How does a small protein get a grip on a surface made largely of loops, where oily side chains lie among charged ones? Covering the oily groups can be rewarding, but stripping water from a charge is costly unless a partner takes its place. That was the problem posed by this site on a bacterial nucleoside 2-deoxyribosyltransferase.

Here is the target: MNYVECPHTAETSPSLFLAGGITGCPNWQAIVVEQLQETPLTLFNPRREQFPIDDPTASTFQIRWEYDHLRKADAILFWFPCETLCPIVLYELGAWSMTSKPLFVGVHPHYQRRQDVQIQTALVRPDVAIAHSLEDLVSQVLHWLHSLPAIEND

And here is the starting design, a helical minibinder of 87 residues: NDYDEYAEKYRKMVDKAKDLLKDYFRNGGSIKDAGKKIFDVYLEYFYANKDTEDLFVKIAEVVRKLYKSEDEIDDKVYELFNFAFRR

Structure prediction before any mutation:
Amino acid sequence: MNYVECPHTAETSPSLFLAGGITGCPNWQAIVVEQLQETPLTLFNPRREQFPIDDPTASTFQIRWEYDHLRKADAILFWFPCETLCPIVLYELGAWSMTSKPLFVGVHPHYQRRQDVQIQTALVRPDVAIAHSLEDLVSQVLHWLHSLPAIEND
Amino acid sequence: NDYDEYAEKYRKMVDKAKDLLKDYFRNGGSIKDAGKKIFDVYLEYFYANKDTEDLFVKIAEVVRKLYKSEDEIDDKVYELFNFAFRR
């Protein structure tokens, strides 16, 4: 497994972008990274251990890095926590649901906009099954990974 | 509706945080204590892990190091919080 935290990058495949709540919610990204350690995946994590909030250019850089890595990734994992609205994650789900890119969508049962995530995803991407736990979400990623023809040796 | 209620809670939290940052700017003190006071305000409105306290310590540090007046707190603090909580 290749762990890539912003601002770093990699070109290795298969790759997965970890989209979801960051500020004010548990570090669920660390749990997912730990559960995927024994895979050949490259994981793009926008959640930085030390975000340079005092750098006035950091917001522009972060937004550009996220733009680039959402496009670069072979798949996108979404997690909607119950603690926060995480509004940019809703924006990203809306944008990427309109594509054929593999999506893994998890939503905590008590997420404030759970019905919007579930119903709108079902209407646009009926191929995407909504998970309600990180364990089930990671299980979907593992099944997808085993279905890929490019993962014969790694 | 539920979105309007969330947005109002967030605005009230940031308004209280702004008042604490102005008091800190005026009177000085520990950056850590200022950050903790703001985190305690956040917890009045939302749930959060302890790790979120470090974000508020960093916000207090930005105000101390980069802002030149209380007018700058009024002008910029909403934008700083909005970026911090975008995800």

All the structures and effects I describe came from a predictive model rather than measurement, and real binding may differ. At the outset, the model could not place the binder on the target with confidence.

The first mutant combined N49Q and F85A in the binder's loops with L55A in helix 3, and the predicted strength of binding shrank. These edits lengthened an amide and cut two hydrophobic side chains down to methyl groups. Neither design had a reliable pose, so no contact could explain the decline, and the start remained our working design.

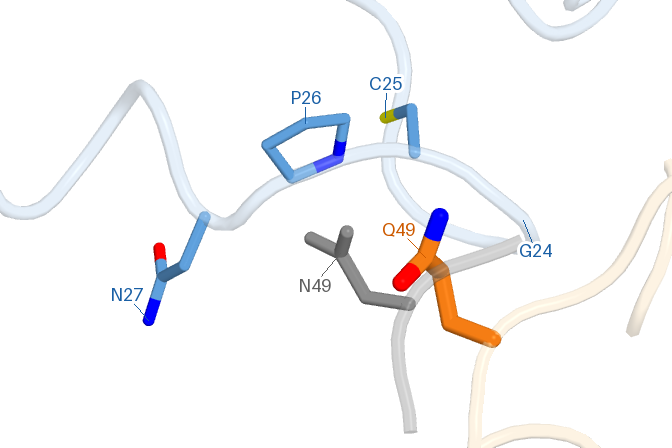
N49Q is shown near target G24, C25, P26 and N27, with the old side chain gray, the new one orange and target residues blue, as in all the close-ups. The close-ups each come from a single predicted structure, whose polar contacts are dashed; only those that persist from model to model count as bonds in the text.

Next came F83N, in helix 4, with F85Q just beyond it, and the pair appeared detrimental to predicted binding. Both swapped an aromatic ring for a polar amide. Losing hydrophobic surface may have mattered, but with the placement still uncertain, that was only a guess.

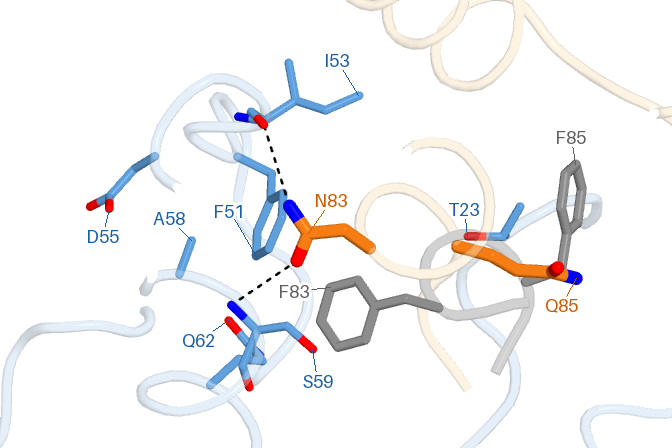
F83N and F85Q are shown with target T23, F51, I53, S59 and Q62.

A mutant with D2Y in helix 1, plus L55I and V62L in helix 3, performed about on a par with the working design in the model. Replacing an acid with a ring and reshaping two aliphatic side chains still gave no trustworthy pose, and we kept the start.

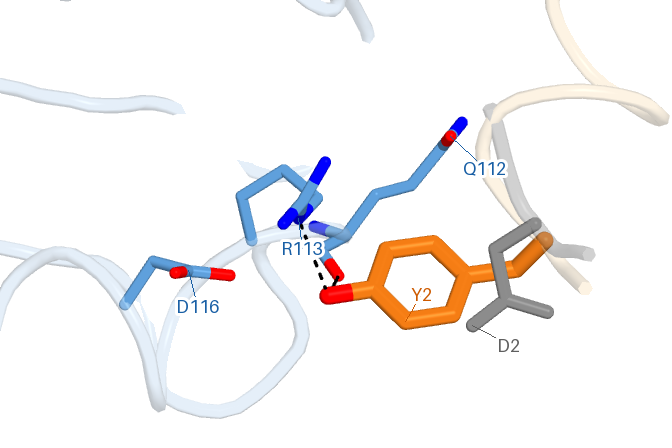
D2Y is shown with target Q112, R113 and D116.

For the mutant carrying D2S, L43E and F83I, the predicted strength of binding grew. Now there was a pose to read. Binder I83 rested against target F51 and S59, S2 grazed target R113, and E43, in helix 2, had no lasting partner. A branched hydrocarbon beside a phenyl ring made chemical sense, though I could not credit any one edit. All three went into the working design.

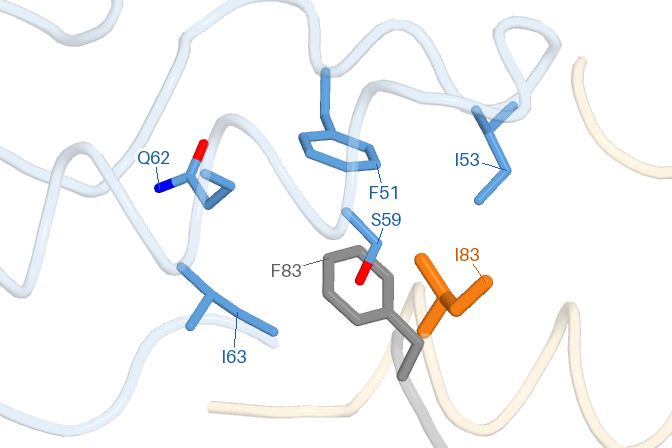
F83I is shown with target F51, I53, S59, Q62 and I63.

N49D, on its own, appeared beneficial to modelled binding. This loop asparagine had brushed target C25 and P26, and the aspartate brushed only C25, so the contacts did not explain the gain. The new negative charge might have been drawn toward target R47 nearby, although no salt bridge was seen at this stage. We carried D49 forward.

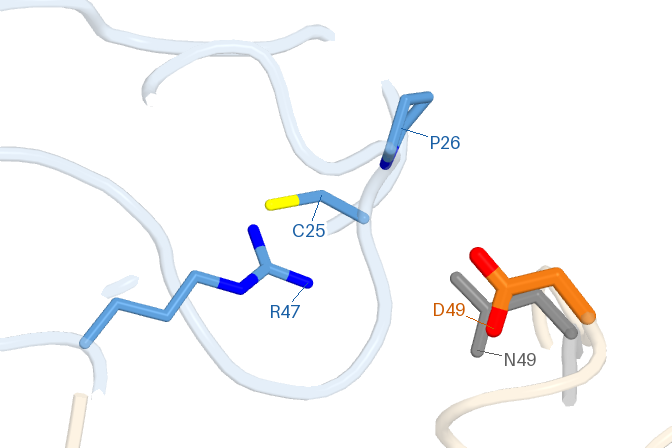
N49D is shown with target C25, P26 and R47.

The Y6R and Y47M mutant was predicted to perform far worse than the working design. In helix 1, binder Y6 had hydrogen-bonded to target T84 and leaned on L85. In the loop after helix 2, binder Y47 had covered target G24, C25, P26 and E83. With flexible chains in place of both rings, the pose became uncertain, which suggested that at least one flat face helped seat the binder.

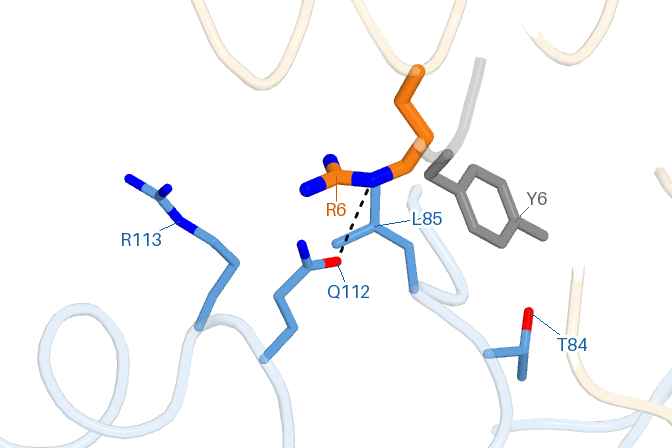
Y6R is shown with target T84, L85, Q112 and R113.

With Y3F, Y42F and A48G together, the computed strength of binding rose. Binder Y3 had lain against target L85 and R113, whereas F3 lay against L85 and L90, a wholly hydrocarbon setting suited to a ring without a hydroxyl. In helix 2, Y42 had only skimmed target G24, while F42 settled onto T23. G48, like the alanine before it, made no sustained contact.

Elsewhere, binder Y6 reached target P87, binder L55 met target I53, and binder D49 formed a salt bridge with target R47. The benefit could have come from several places, and this mutant became the working design.

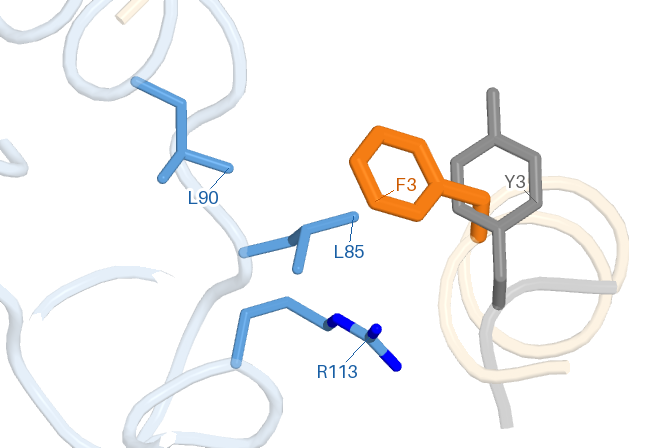
Y3F is shown with target L85, L90 and R113.

The combination of L55V, K58V and F85Y appeared severely detrimental to predicted binding. Binder L55 and K58 had both pressed on target I53 from helix 3, and binder F85 had covered target T23. The mutant had no dependable pose. Perhaps the valines were too short to reach, or too poor at forming a helix, or the added hydroxyl fitted badly. These possibilities could not be separated.

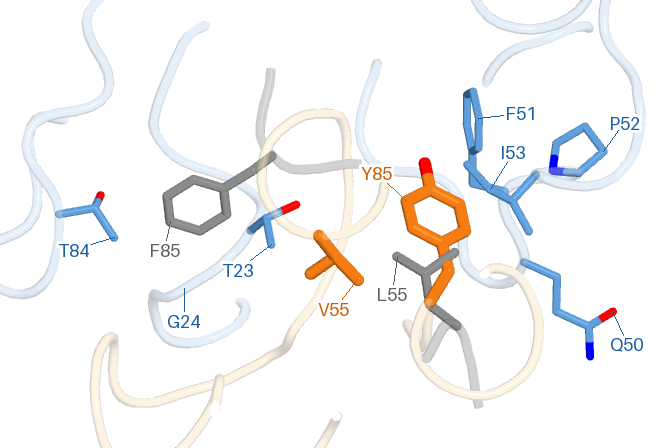
F85Y and L55V are shown with target T23, G24, F51 and I53, with the mutant laid onto the earlier design's pose.

The F25Y mutant performed much like the working design in the model. Neither ring at this helix 1 position made steady contact with the target. A hydrogen bond from the backbone of binder A84 to target T23 disappeared at little apparent cost, and we stayed with F25.

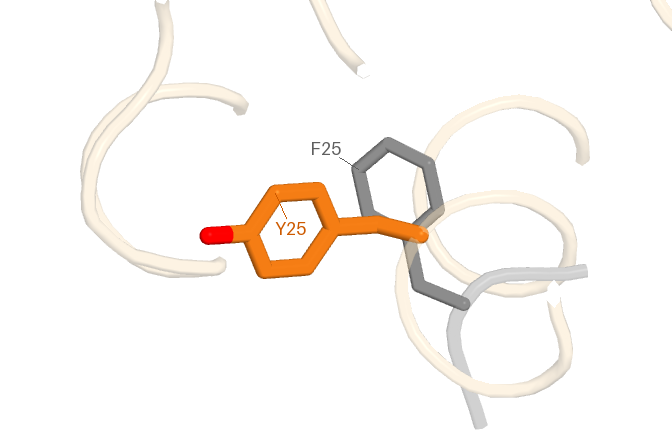
F25Y is shown with no target residue close enough to draw.

For Y47I with R87L, the expected strength of binding fell sharply. The binder's terminal R87 had packed against target I22, E66 and I88, joined backbones with I22 through a hydrogen bond, and formed salt bridges with E66 and E92. Leucine managed only a backbone hydrogen bond to I88, leaving those acids without their positive partner.

Binder I47, meanwhile, still covered target C25, P26 and E83 and gained a backbone hydrogen bond to G24, which binder F46 now touched too. Binder A84 lost its bond to target T23, and binder R86 left target I63. I suspected the missing charge most, though it was not tested alone.

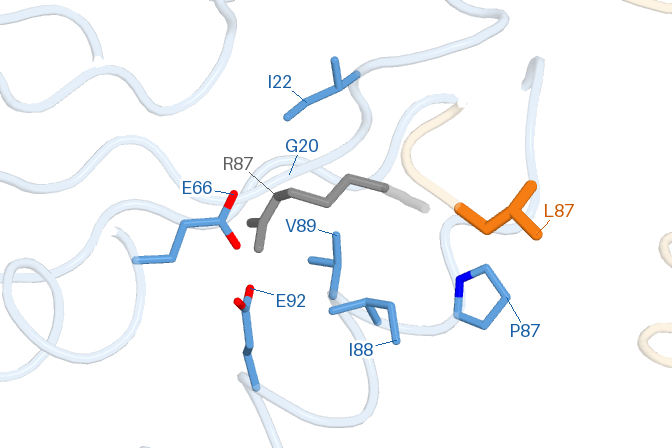
R87L is shown with target I22, E66, I88 and E92.

F3V, Y47I and R87A together appeared highly damaging to modelled binding. They removed the ring lying on target L85 and L90, the ring over target G24 to P26, and the arginine serving target E66 and E92. No convincing pose survived, plausibly because separate footholds had been weakened at once.

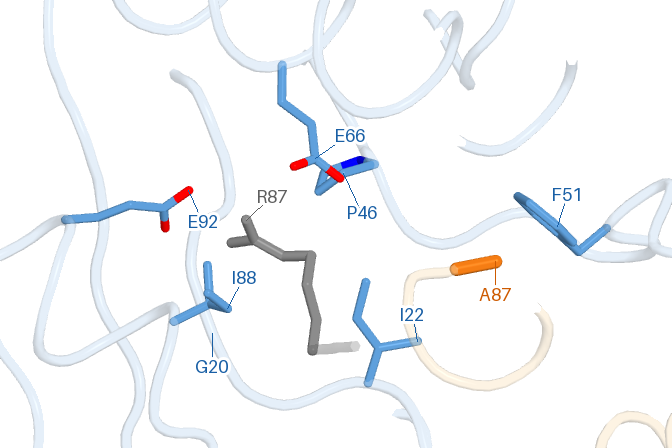
R87A is shown with target I22, E66, I88 and E92, with the mutant laid onto the earlier design's pose.

The mutant with F3Y, I73V and I83F was predicted to perform worse than the working design. Binder Y3 went back to target R113 in place of L90, and position 73, in helix 4, had no regular partner either way. Binder F83 kept target F51 and S59 but traded I53 for Q62 and I63.

Packing also vanished between binder S2, Y6 and F42 and target Q112, P87 and T23, respectively. So the larger ring touched more residues, yet the design as a whole suffered, perhaps because the restored side chains shifted its seating.

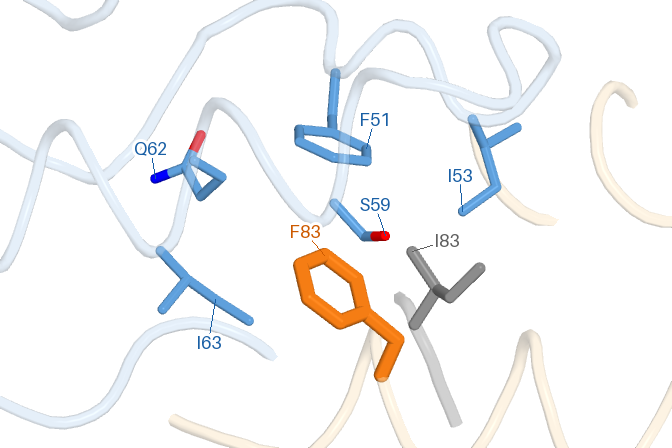
I83F is shown with target F51, I53, S59, Q62 and I63.

With V62F, F85R and R86D, the predicted strength of binding dropped steeply. Binder V62 had sat against target D54, and binder F85 against target T23. Binder R86 had packed on target I63 and formed a salt bridge with E66. An aspartate there could well repel that glutamate, but the pose was no longer reliable, and the added bulk at 62 or charge at 85 may have shared the blame.

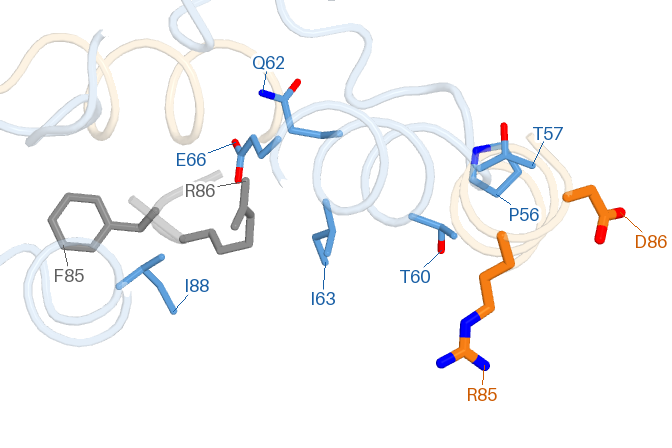
R86D and F85R are shown with target Q62, I63, E66 and I88, with the mutant laid onto the earlier design's pose.

Y6K, by itself, appeared strongly detrimental to computed binding. The tyrosine had rested on target L85 and P87, while the lysine merely brushed E83, T84 and Q112. Binder F42 also left target T23, and a new hydrogen bond from binder S2 to target Q112 did not compensate. I inferred that this hydrophobic patch favored a broad ring over a slender, charged chain, which also fitted the mutant containing Y6R.

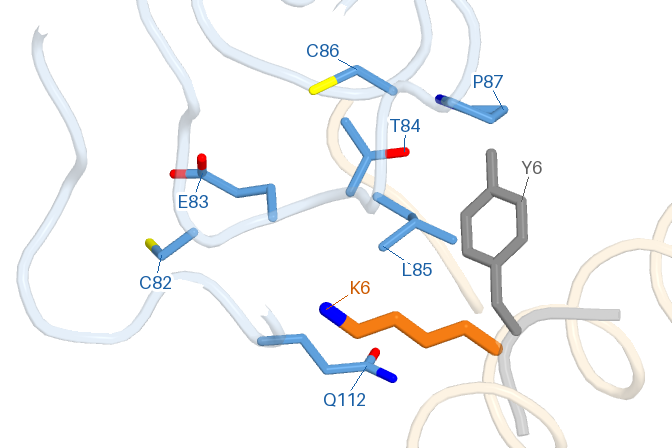
Y6K is shown with target E83, T84, L85, P87 and Q112.

The Y47T, I59L and I83G mutant performed far below the working design in the model. Binder T47 kept target G24, adding a backbone hydrogen bond, but lost C25, P26 and E83. In helix 3, L59 only grazed target I53, where isoleucine had packed. Binder G83 lost I53 and scarcely reached target F51 and S59. Its neighbor A84 moved onto F51 but gave up its bond to T23. Thinner packing in all three places was a likely cause.

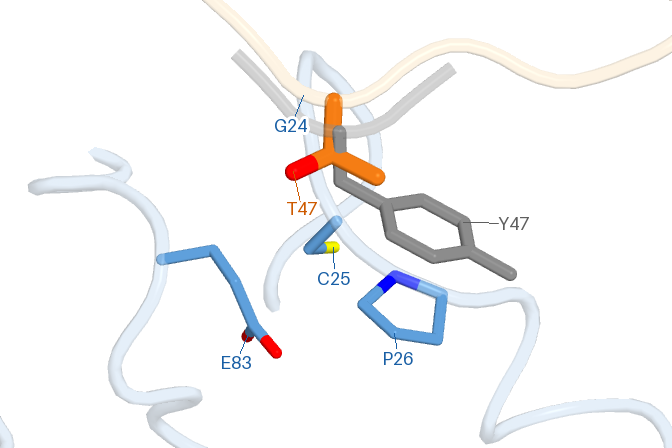
Y47T is shown with target G24, C25, P26 and E83.

For F25L with D51S, the predicted strength of binding increased. Position 25 still made no steady contact, and S51, in helix 3, skimmed target E49 just as the aspartate had. Removing an acid beside a glutamate may have eased repulsion, though the two edits were not separated.

Farther away, binder R86 left target I63, packed on I22 and made backbone hydrogen bonds with T23. The bond from binder A84 to T23 was lost, as was the salt bridge from binder D49 to target R47, so neither seemed essential. We kept both edits.

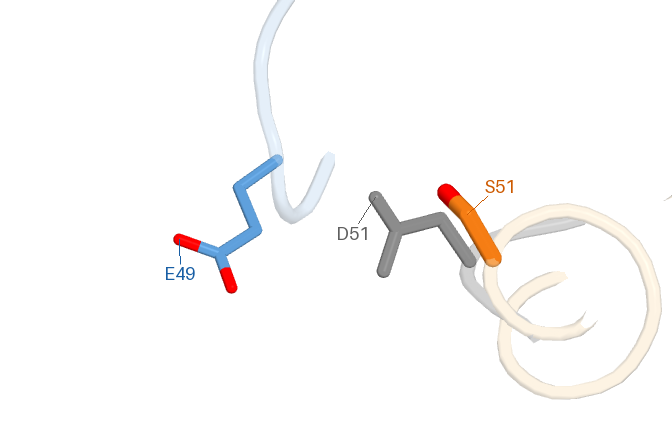
D51S is shown with target E49.

That mutant was the best overall, with a confidently modelled interface and far better predicted binding than the start. It carried D2S, Y3F, F25L, Y42F, L43E, A48G, N49D, D51S and F83I.

Here is its sequence: NSFDEYAEKYRKMVDKAKDLLKDYLRNGGSIKDAGKKIFDVFEEYFYGDKSTEDLFVKIAEVVRKLYKSEDEIDDKVYELFNIAFRR

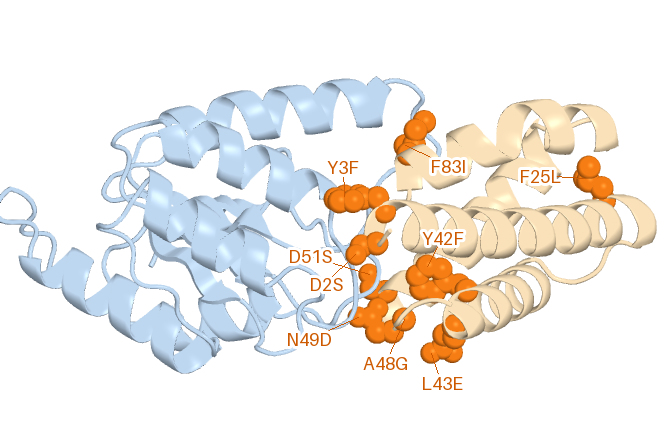
The whole final complex is shown with the target pale blue, the binder pale orange and the side chains that differ from the start as orange spheres.

So what did this target want? The predictions favored aromatic faces on its loops: binder F3 and Y6 over target L85, L90 and P87, binder Y47 over target G24 to P26, and binder F42 and F85 against target T23. The case was clearest for Y6, which was tested alone. Around target I53, they favored the hydrocarbon of binder L55, K58, I59, L80 and I83, with I83 also reaching target F51 and binder V62 meeting target D54 alongside.

Among the polar groups, they favored arginines at the binder's tail, with R87 pairing with target E66 and E92 and R86 holding target T23 through its backbone. They also favored aspartate at 49 and, less certainly, serines at 2 and 51, with S2 hydrogen-bonding to target Q112 and R113. The things to avoid, as far as these predictions and their often combined edits could tell us, were a charged chain in place of Y6, shrinking the side chains that covered the hydrophobic patches, and removing or reversing the positive charge of the tail.